The target is a bacterial anti-sigma factor antagonist.

Target sequence: MQNKNEVTLKKQGSVVIFNIQGDITSFSEPFLNQAYKEANDQGTEKILLNLEEGAYINSGGIAVLIQILAQTKKNNQQISITGLSEHFKKIFNMVGITKFADIHNDVESAIAVMSK

Starting nanobody, numbered sequentially along its chain: QVQLQESGGGLVQPGGSLRLSCAASGFTFSTYRMRWYRQAPGEEREFVAFIDDGGDYTNYADSVKGRFTISRDNGKNTLYLQMNSLKPEDTAVYFCVAEGDDSPSSWGQGTQVTVSS

This is the structural model for those sequences.
Amino acid sequence: MQNKNEVTLKKQGSVVIFNIQGDITSFSEPFLNQAYKEANDQGTEKILLNLEEGAYINSGGIAVLIQILAQTKKNNQQISITGLSEHFKKIFNMVGITKFADIHNDVESAIAVMSK
Amino acid sequence: QVQLQESGGGLVQPGGSLRLSCAASGFTFSTYRMRWYRQAPGEEREFVAFIDDGGDYTNYADSVKGRFTISRDNGKNTLYLQMNSLKPEDTAVYFCVAEGDDSPSSWGQGTQVTVSS
């Protein structure tokens, strides 16, 4: 794993995919903020957060994600998440993230829904 | 400097068991999240199991759930993988991986597990 915490962007149709490497913690903040700024500056309307299989998200990481969600709401952007384990799907539901972001099982299914 | 040394691999028959160990040094083991990965010949490295720094949360690849158990002893700076009901498809080099928040992942040298009749 060469570029821990790196976020790379891939455009697929109208959706910009954030490929997030590694666990999500407070140290993910500058990488996620930079990715969001890049996408937002390009006029992106649809964002998909794609987490690695087995990724762990601590409380600091949840706080970073909530800040991104607040920005997407401010800028009227659709945001979805894929790559969550069942454990983190439950956590995200309990903390209210699922009210602001749709959860999908994989990138293909997320794109199919978001492109409609 | 993070140092990880795996041990406990070997040749075992299908249905058998092995316990892998990973001795850690050069860092504060109790603050690091730990993973096991494996790599079979001609394959990419594959996630096997995860344990958080306190040992309270674990996660497993679907292919090993119910058969493998990850654990840690922070007092001995050692990570474990108990492997039961082994199958030929579990044959691989198994790697111990240490994850700090603001540093690159650190990998051990690996230990070979071979499941064959």

Every structure and binding outcome here is computed rather than measured.

Problem: The first template is the starting nanobody, which has no reliable placement on the target and so no contacts to trust. Does R33H, in its CDR1, compromise binding?

Solution: Yes, predicted binding is weaker. The mutant cannot be placed reliably either, so contacts offer no explanation.

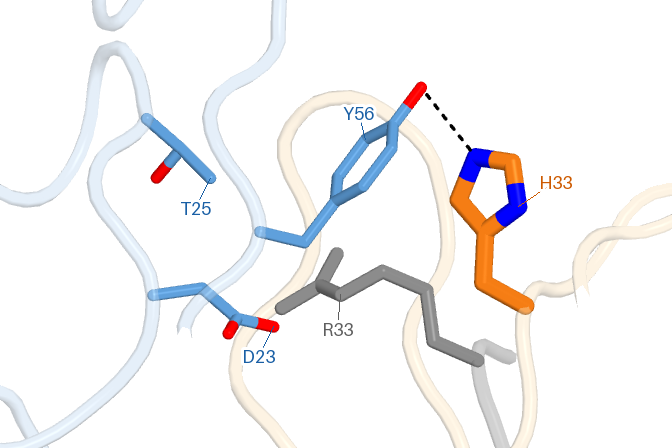
R33H is shown with the old side chain in gray, the new one in orange, and target D23, T25 and Y56 in blue. Here and below, any dashes link polar atoms that lie close in one sampled model; the text follows the consensus of the predictions, so the two can differ.

Problem: What's the likely effect of F50V+Y57F+S105M, which alters two CDR2 aromatics and a CDR3 serine?

Solution: Likely a loss in binding. The binding mode stays uncertain, as does the cause.

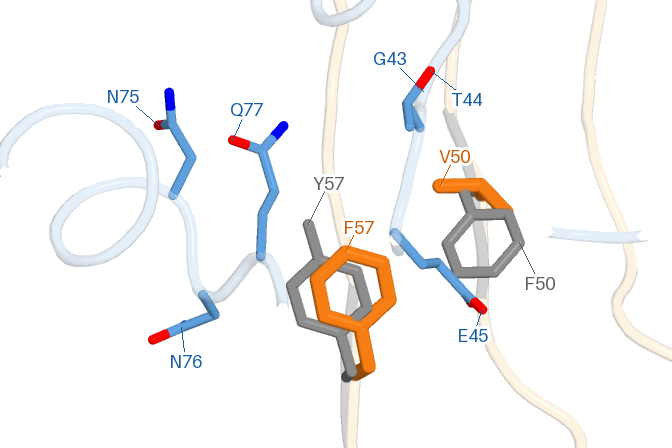
Y57F and F50V appear with target T44, E45 and N76, the old binder overlaid on the new pose.

Problem: Is Y57M+D101W, spanning CDR2 and CDR3, predicted to improve on the template?

Solution: No, it's a step backward, with no dependable interface to show why.

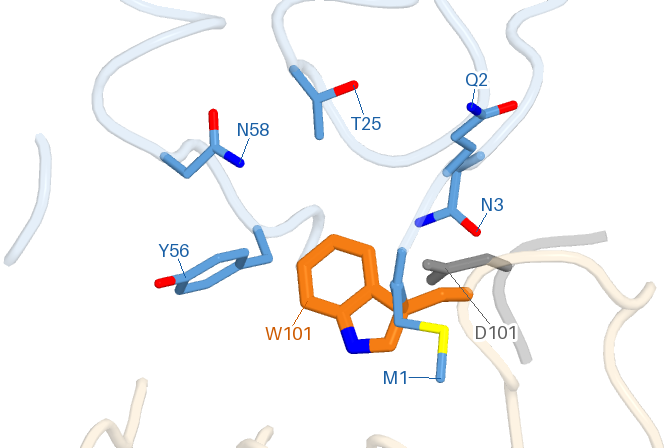
D101W appears with target T25, Y56 and N58, the old binder overlaid on the new pose.

Problem: F50R+Y57K puts two positive charges in CDR2. Does it gain affinity?

Solution: No, it reduces predicted affinity. Its placement is also unresolved, and the starting design remains the template.

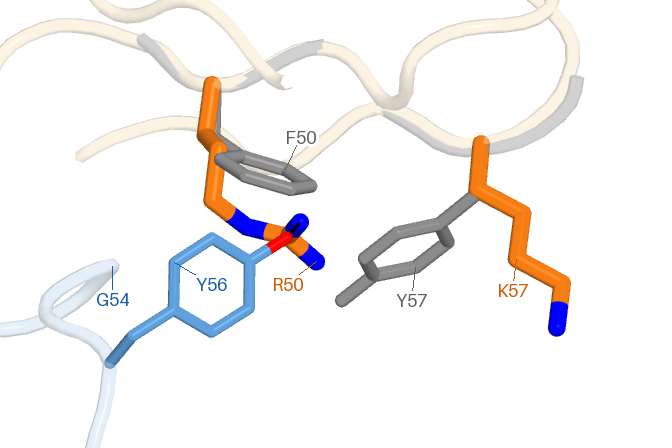
Y57K and F50R appear with target G54 and Y56, the old binder overlaid on the new pose.

Problem: F50I trades a CDR2 ring for a branched aliphatic side chain. Is it an upgrade?

Solution: Yes, a large predicted upgrade, and it becomes the template. The nanobody now has a defined pose, with I50 against target Y56. Isoleucine probably supplies a nonpolar surface that fits this tyrosine better.

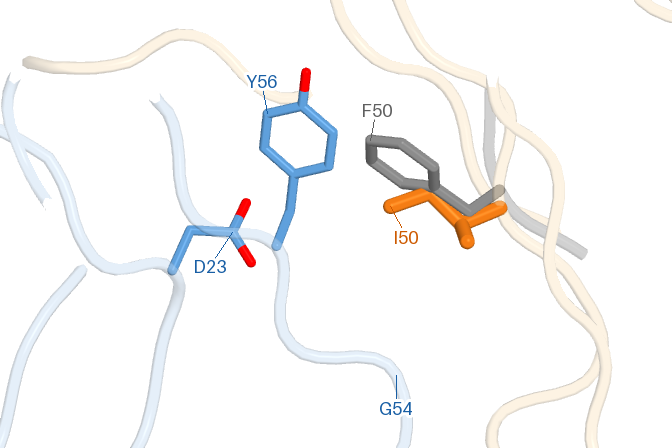
F50I is shown with target D23, G54 and Y56.

Problem: Binder R33 lies against target D23 and Y56, forming a salt bridge with the aspartate, while S103 in CDR3 grazes target K4. Does R33H+S103N compromise binding?

Solution: Yes, predicted binding drops sharply, and the pose becomes uncertain. Losing the salt bridge is a plausible cause, though this mutant cannot separate the two changes.

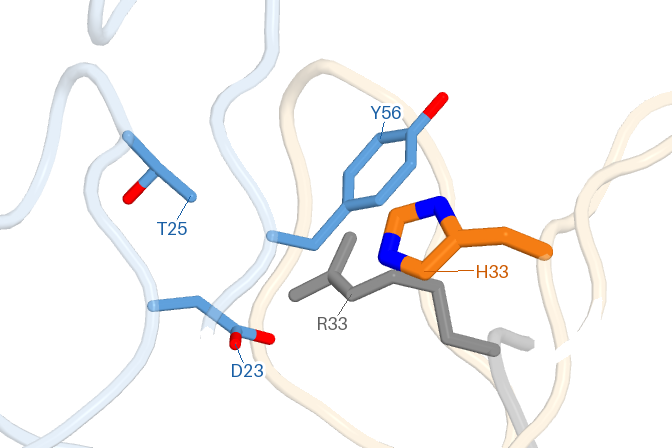
R33H is shown with target D23, T25 and Y56.

Problem: What's the likely effect of R33H alone, replacing that same partner of target D23 and Y56?

Solution: Likely a large loss, again without a reliable pose. Histidine is shorter than arginine and mostly neutral, so it probably cannot supply the charge this template needs near target D23.

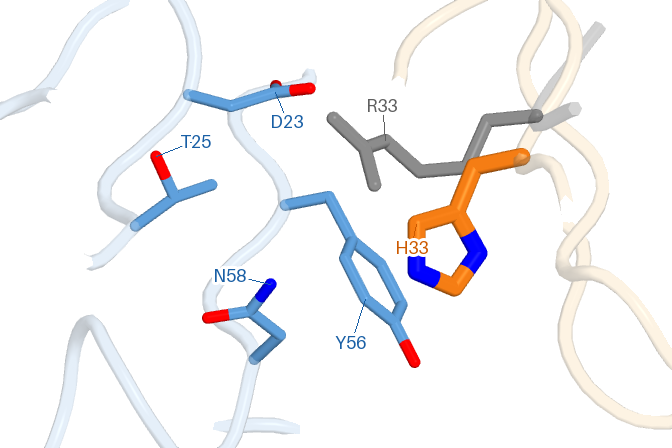
R33H is shown with target D23, T25, Y56 and N58.

Problem: In CDR2, D52 rests on target Y56. In CDR3, E99 forms a salt bridge with target K4 but sits near the like-charged target D23, and S103 brushes target K4. Is D52E+E99R+S103N predicted to be an improvement?

Solution: Yes, and all three changes join the template. Binder E52 hydrogen-bonds to target Y56, and R99 forms salt bridges with target D23 and the target's own E52. N103 nestles against target K4, N5, G22 and D23, hydrogen-bonding to the backbone of that aspartate. Binder D101 also gains a backbone hydrogen bond to target T25. Turning repulsion into attraction at position 99 is an appealing explanation, but no change is isolated.

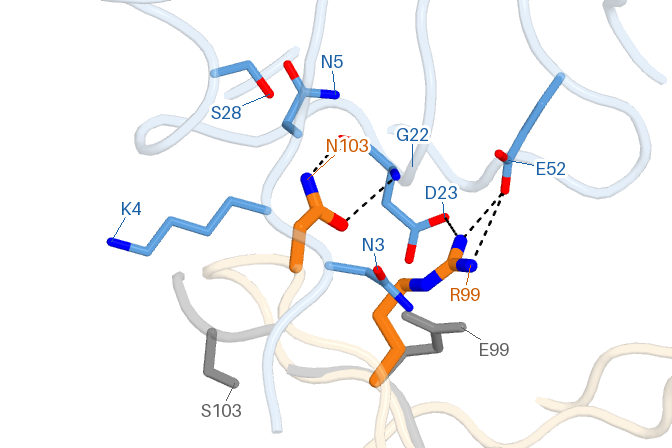
S103N and E99R appear with target K4, G22, D23 and E52, the old binder overlaid on the new pose.

Problem: Binder I50 leans on target Y56. Is the reversion I50F a gain-of-affinity change?

Solution: No, it reduces predicted affinity. Phenylalanine still contacts target Y56, so the difference probably lies in how well the shapes fit.

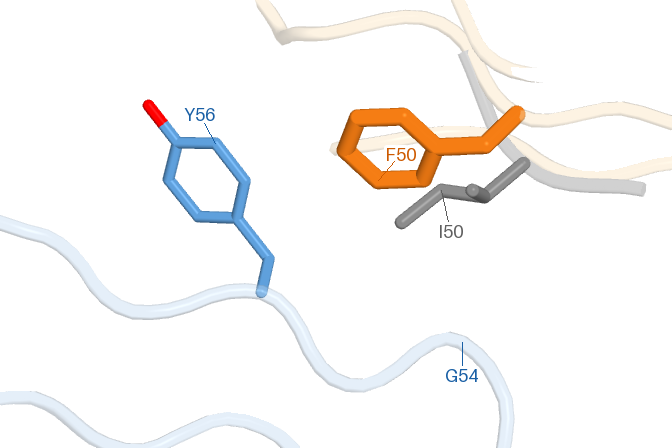
I50F is shown with target G54 and Y56.

Problem: R35 in CDR1 makes a salt bridge with target D23 and a hydrogen bond to the backbone of target G54, while D102 in CDR3 touches target F27. Is R35K+D102F an upgrade?

Solution: No, it's a steep predicted downgrade, leaving no trustworthy pose. Lysine may replace arginine poorly, or the new ring may crowd target F27.

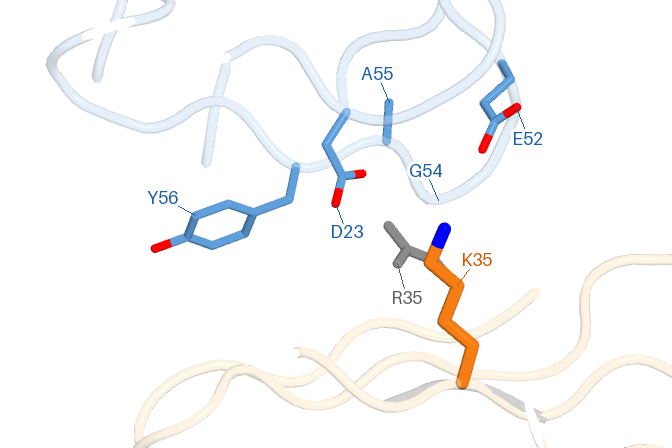
R35K appears with target D23, E52 and G54, the mutant overlaid on the template's pose.

Problem: Does I50R, at the nonpolar contact with target Y56, compromise binding?

Solution: Yes, severely in the prediction, and the nanobody loses its defined placement. A long, charged side chain probably suits this spot much less than compact isoleucine does.

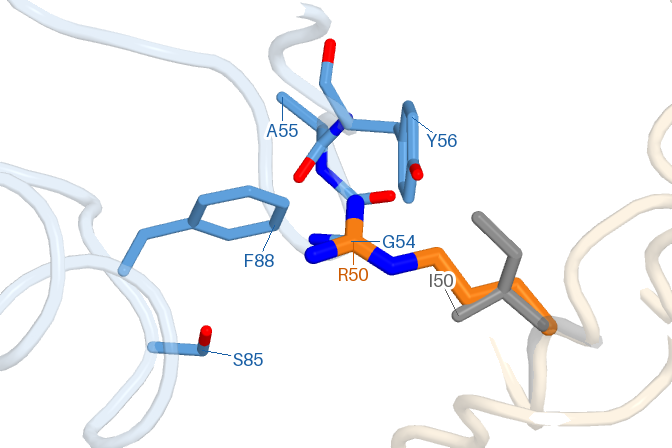
I50R appears with target G54, Y56 and F88, the mutant overlaid on the template's pose.

Problem: Binder R33 still pairs with target D23 and rests on target Y56, while P104 and S105 in CDR3 skim the target's N-terminus. What's the likely effect of R33Y+P104Q+S105H?

Solution: Likely a large loss in binding. Tyrosine removes a charge and adds a bulky ring, but with no clear pose, the CDR3 changes could equally be responsible.

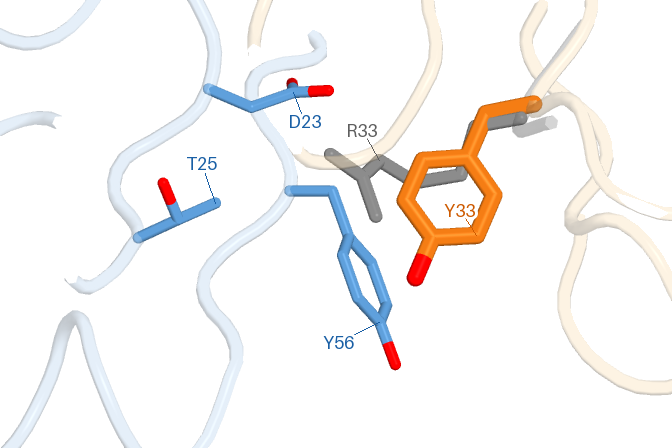
R33Y is shown with target D23, T25 and Y56.

Problem: R33H+P104A replaces the same arginine, plus the proline that grazes target Q2, N3 and K4. Is it predicted to improve on the template?

Solution: Yes, it's an improvement, and both changes carry forward. H33 lies against target Y56 without the salt bridge, and A104 makes no lasting contact. Hydrogen bonds from binder E52 to target Y56 and from binder D101 to target N58 also disappear, so contacts don't explain the gain. Histidine may be tolerable now because R99 also pairs with target D23, or P104A may compensate by relaxing the loop.

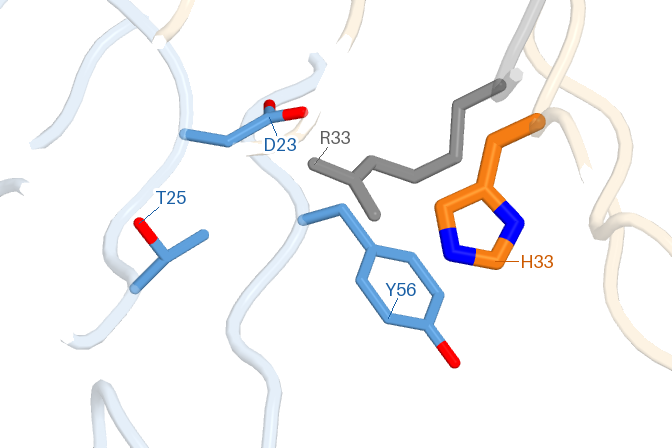
R33H is shown with target D23, T25 and Y56.

Problem: Binder R35 holds target D23 and the backbone of target G54. Does R35K alone gain affinity?

Solution: No, it greatly reduces predicted affinity. Lysine keeps both interactions, so the contacts don't account for the drop. Arginine's broad, flat guanidinium group may reach the two partners with better geometry.

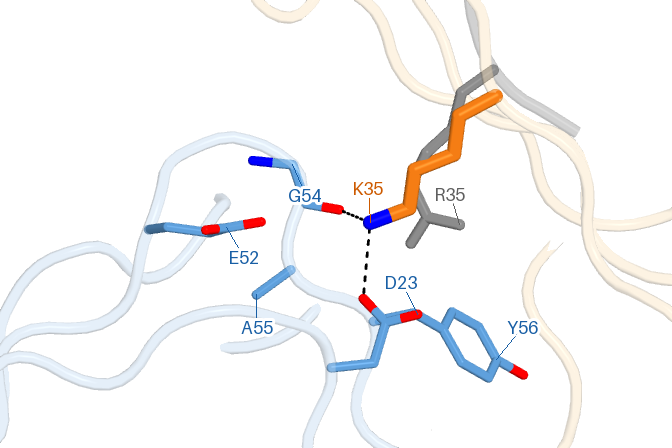
R35K is shown with target D23, E52, G54 and Y56.

Problem: Binder R99 bridges target D23 and E52. N103 touches target G22 and hydrogen-bonds to the backbone of target D23, and S105 just reaches target M1. Is R99F+N103T+S105Y an upgrade?

Solution: No, it's a major predicted downgrade with an unresolved interface. Phenylalanine cannot form salt bridges and threonine may miss the backbone, though the blame cannot be divided among the three changes.

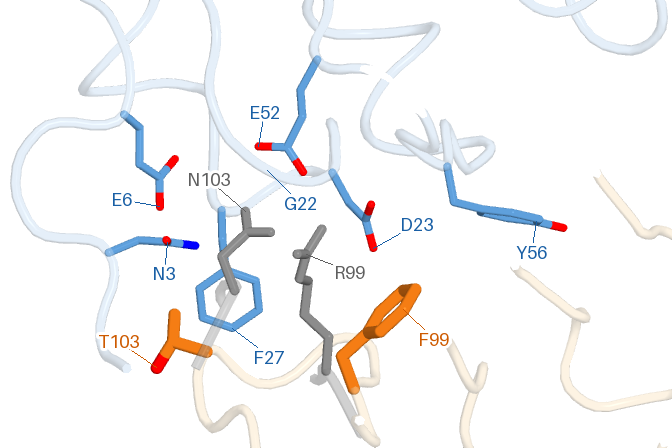
N103T and R99F appear with target G22, D23 and E52, the mutant overlaid on the template's pose.

Problem: Binder I50 meets target Y56, and S105 brushes target M1. D101 lies along target T25 and F27, with a backbone hydrogen bond to the threonine. Does I50V+D101Q+S105F compromise binding?

Solution: Yes, predicted binding falls steeply, and no convincing pose emerges. Valine may be too small for target Y56, or the larger CDR3 side chains may displace the loop.

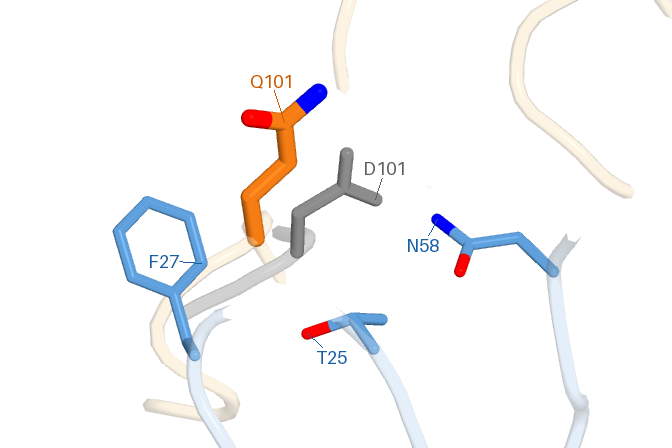
D101Q is shown with target T25, F27 and N58.

Problem: Binder E52 sits against target Y56. What's the likely effect of E52Y?

Solution: Likely a large loss. The new tyrosine reaches target Y56, H87 and F88, and N103 gains a hydrogen bond to target N5. However, binder I50 loses its contact with target Y56, and binder Y57 comes away from target Y56 and F88. The ring seems to make its contacts at its neighbors' expense.

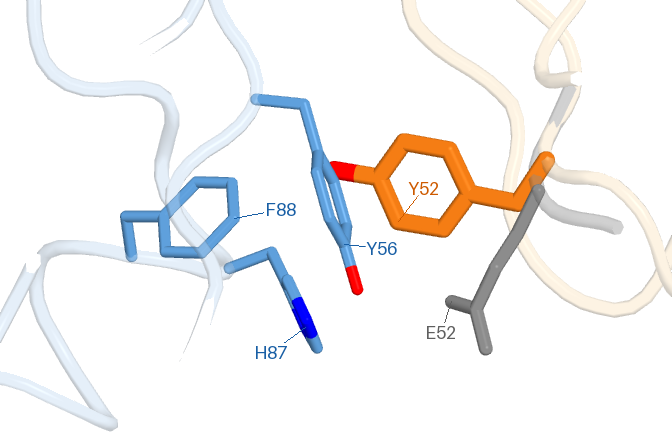
E52Y is shown with target Y56, H87 and F88.

Problem: Binder D101 contacts target T25 and F27, and N103 contacts target G22 and D23. Is D101N+N103Y predicted to be an improvement?

Solution: No, it's a long step backward, with no reliable placement. Tyrosine may be too large to reproduce asparagine's hydrogen bond to the target backbone, though losing D101's charge could also matter.

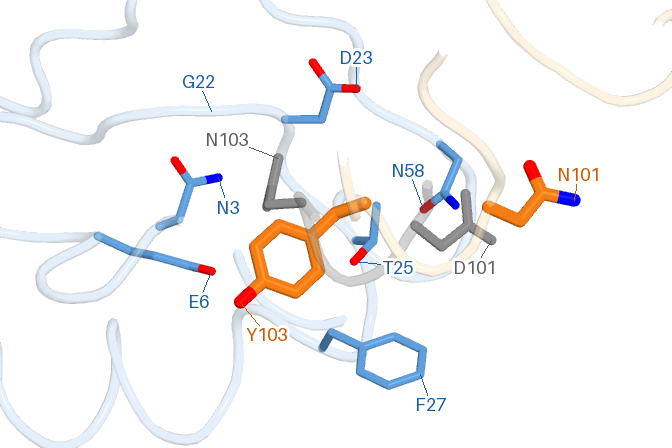
N103Y and D101N appear with target G22, D23, T25 and F27, the mutant overlaid on the template's pose.

The best design overall carries R33H+F50I+D52E+E99R+S103N+P104A. It is predicted to bind far better than the start, with moderate confidence in the modelled interface.

Final sequence: QVQLQESGGGLVQPGGSLRLSCAASGFTFSTYHMRWYRQAPGEEREFVAIIEDGGDYTNYADSVKGRFTISRDNGKNTLYLQMNSLKPEDTAVYFCVARGDDNASSWGQGTQVTVSS

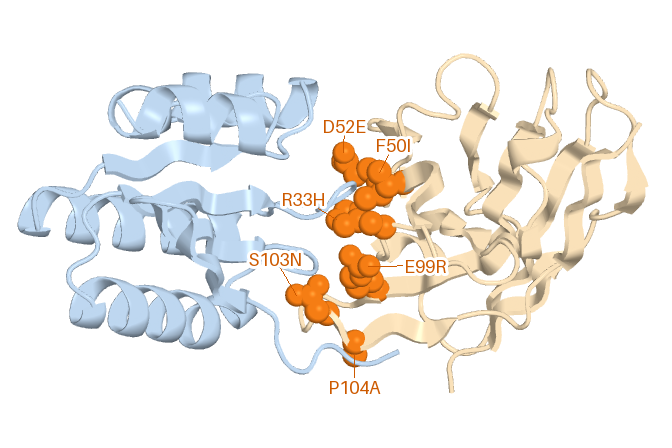
The final complex is shown with the target in pale blue, the binder in pale orange and the changed side chains as orange spheres.

The predictions favor a binder that surrounds target Y56 without crowding it, here with H33, I50, E52 and Y57. Position 50 gives the clearest lesson, as nonpolar, branched isoleucine beats both phenylalanine and arginine. Binder Y57 extends the patch to target H87 and F88 and hydrogen-bonds to target S85. A tyrosine at binder position 52 disrupts this packing and is best avoided.

They also favor arginines facing the target's acidic residues: R35 for target D23 and the backbone of target G54, and R99 for target D23 and E52. Lysine is a poor substitute at 35, and histidine at 33 fares well only in the design that also has R99 and A104. The framework contributes nearby, with Y37 hydrogen-bonding to target E52 and F47 resting on target E53 and G54, though neither is varied.

Further along CDR3, the favored side chains are small and polar: D101 on target T25 and F27, D102 on target F27, and N103 at the backbone of target D23. Every mutant with a new aromatic in this loop is predicted to bind worse. Each carries other changes too, so the case against bulk here is suggestive rather than settled.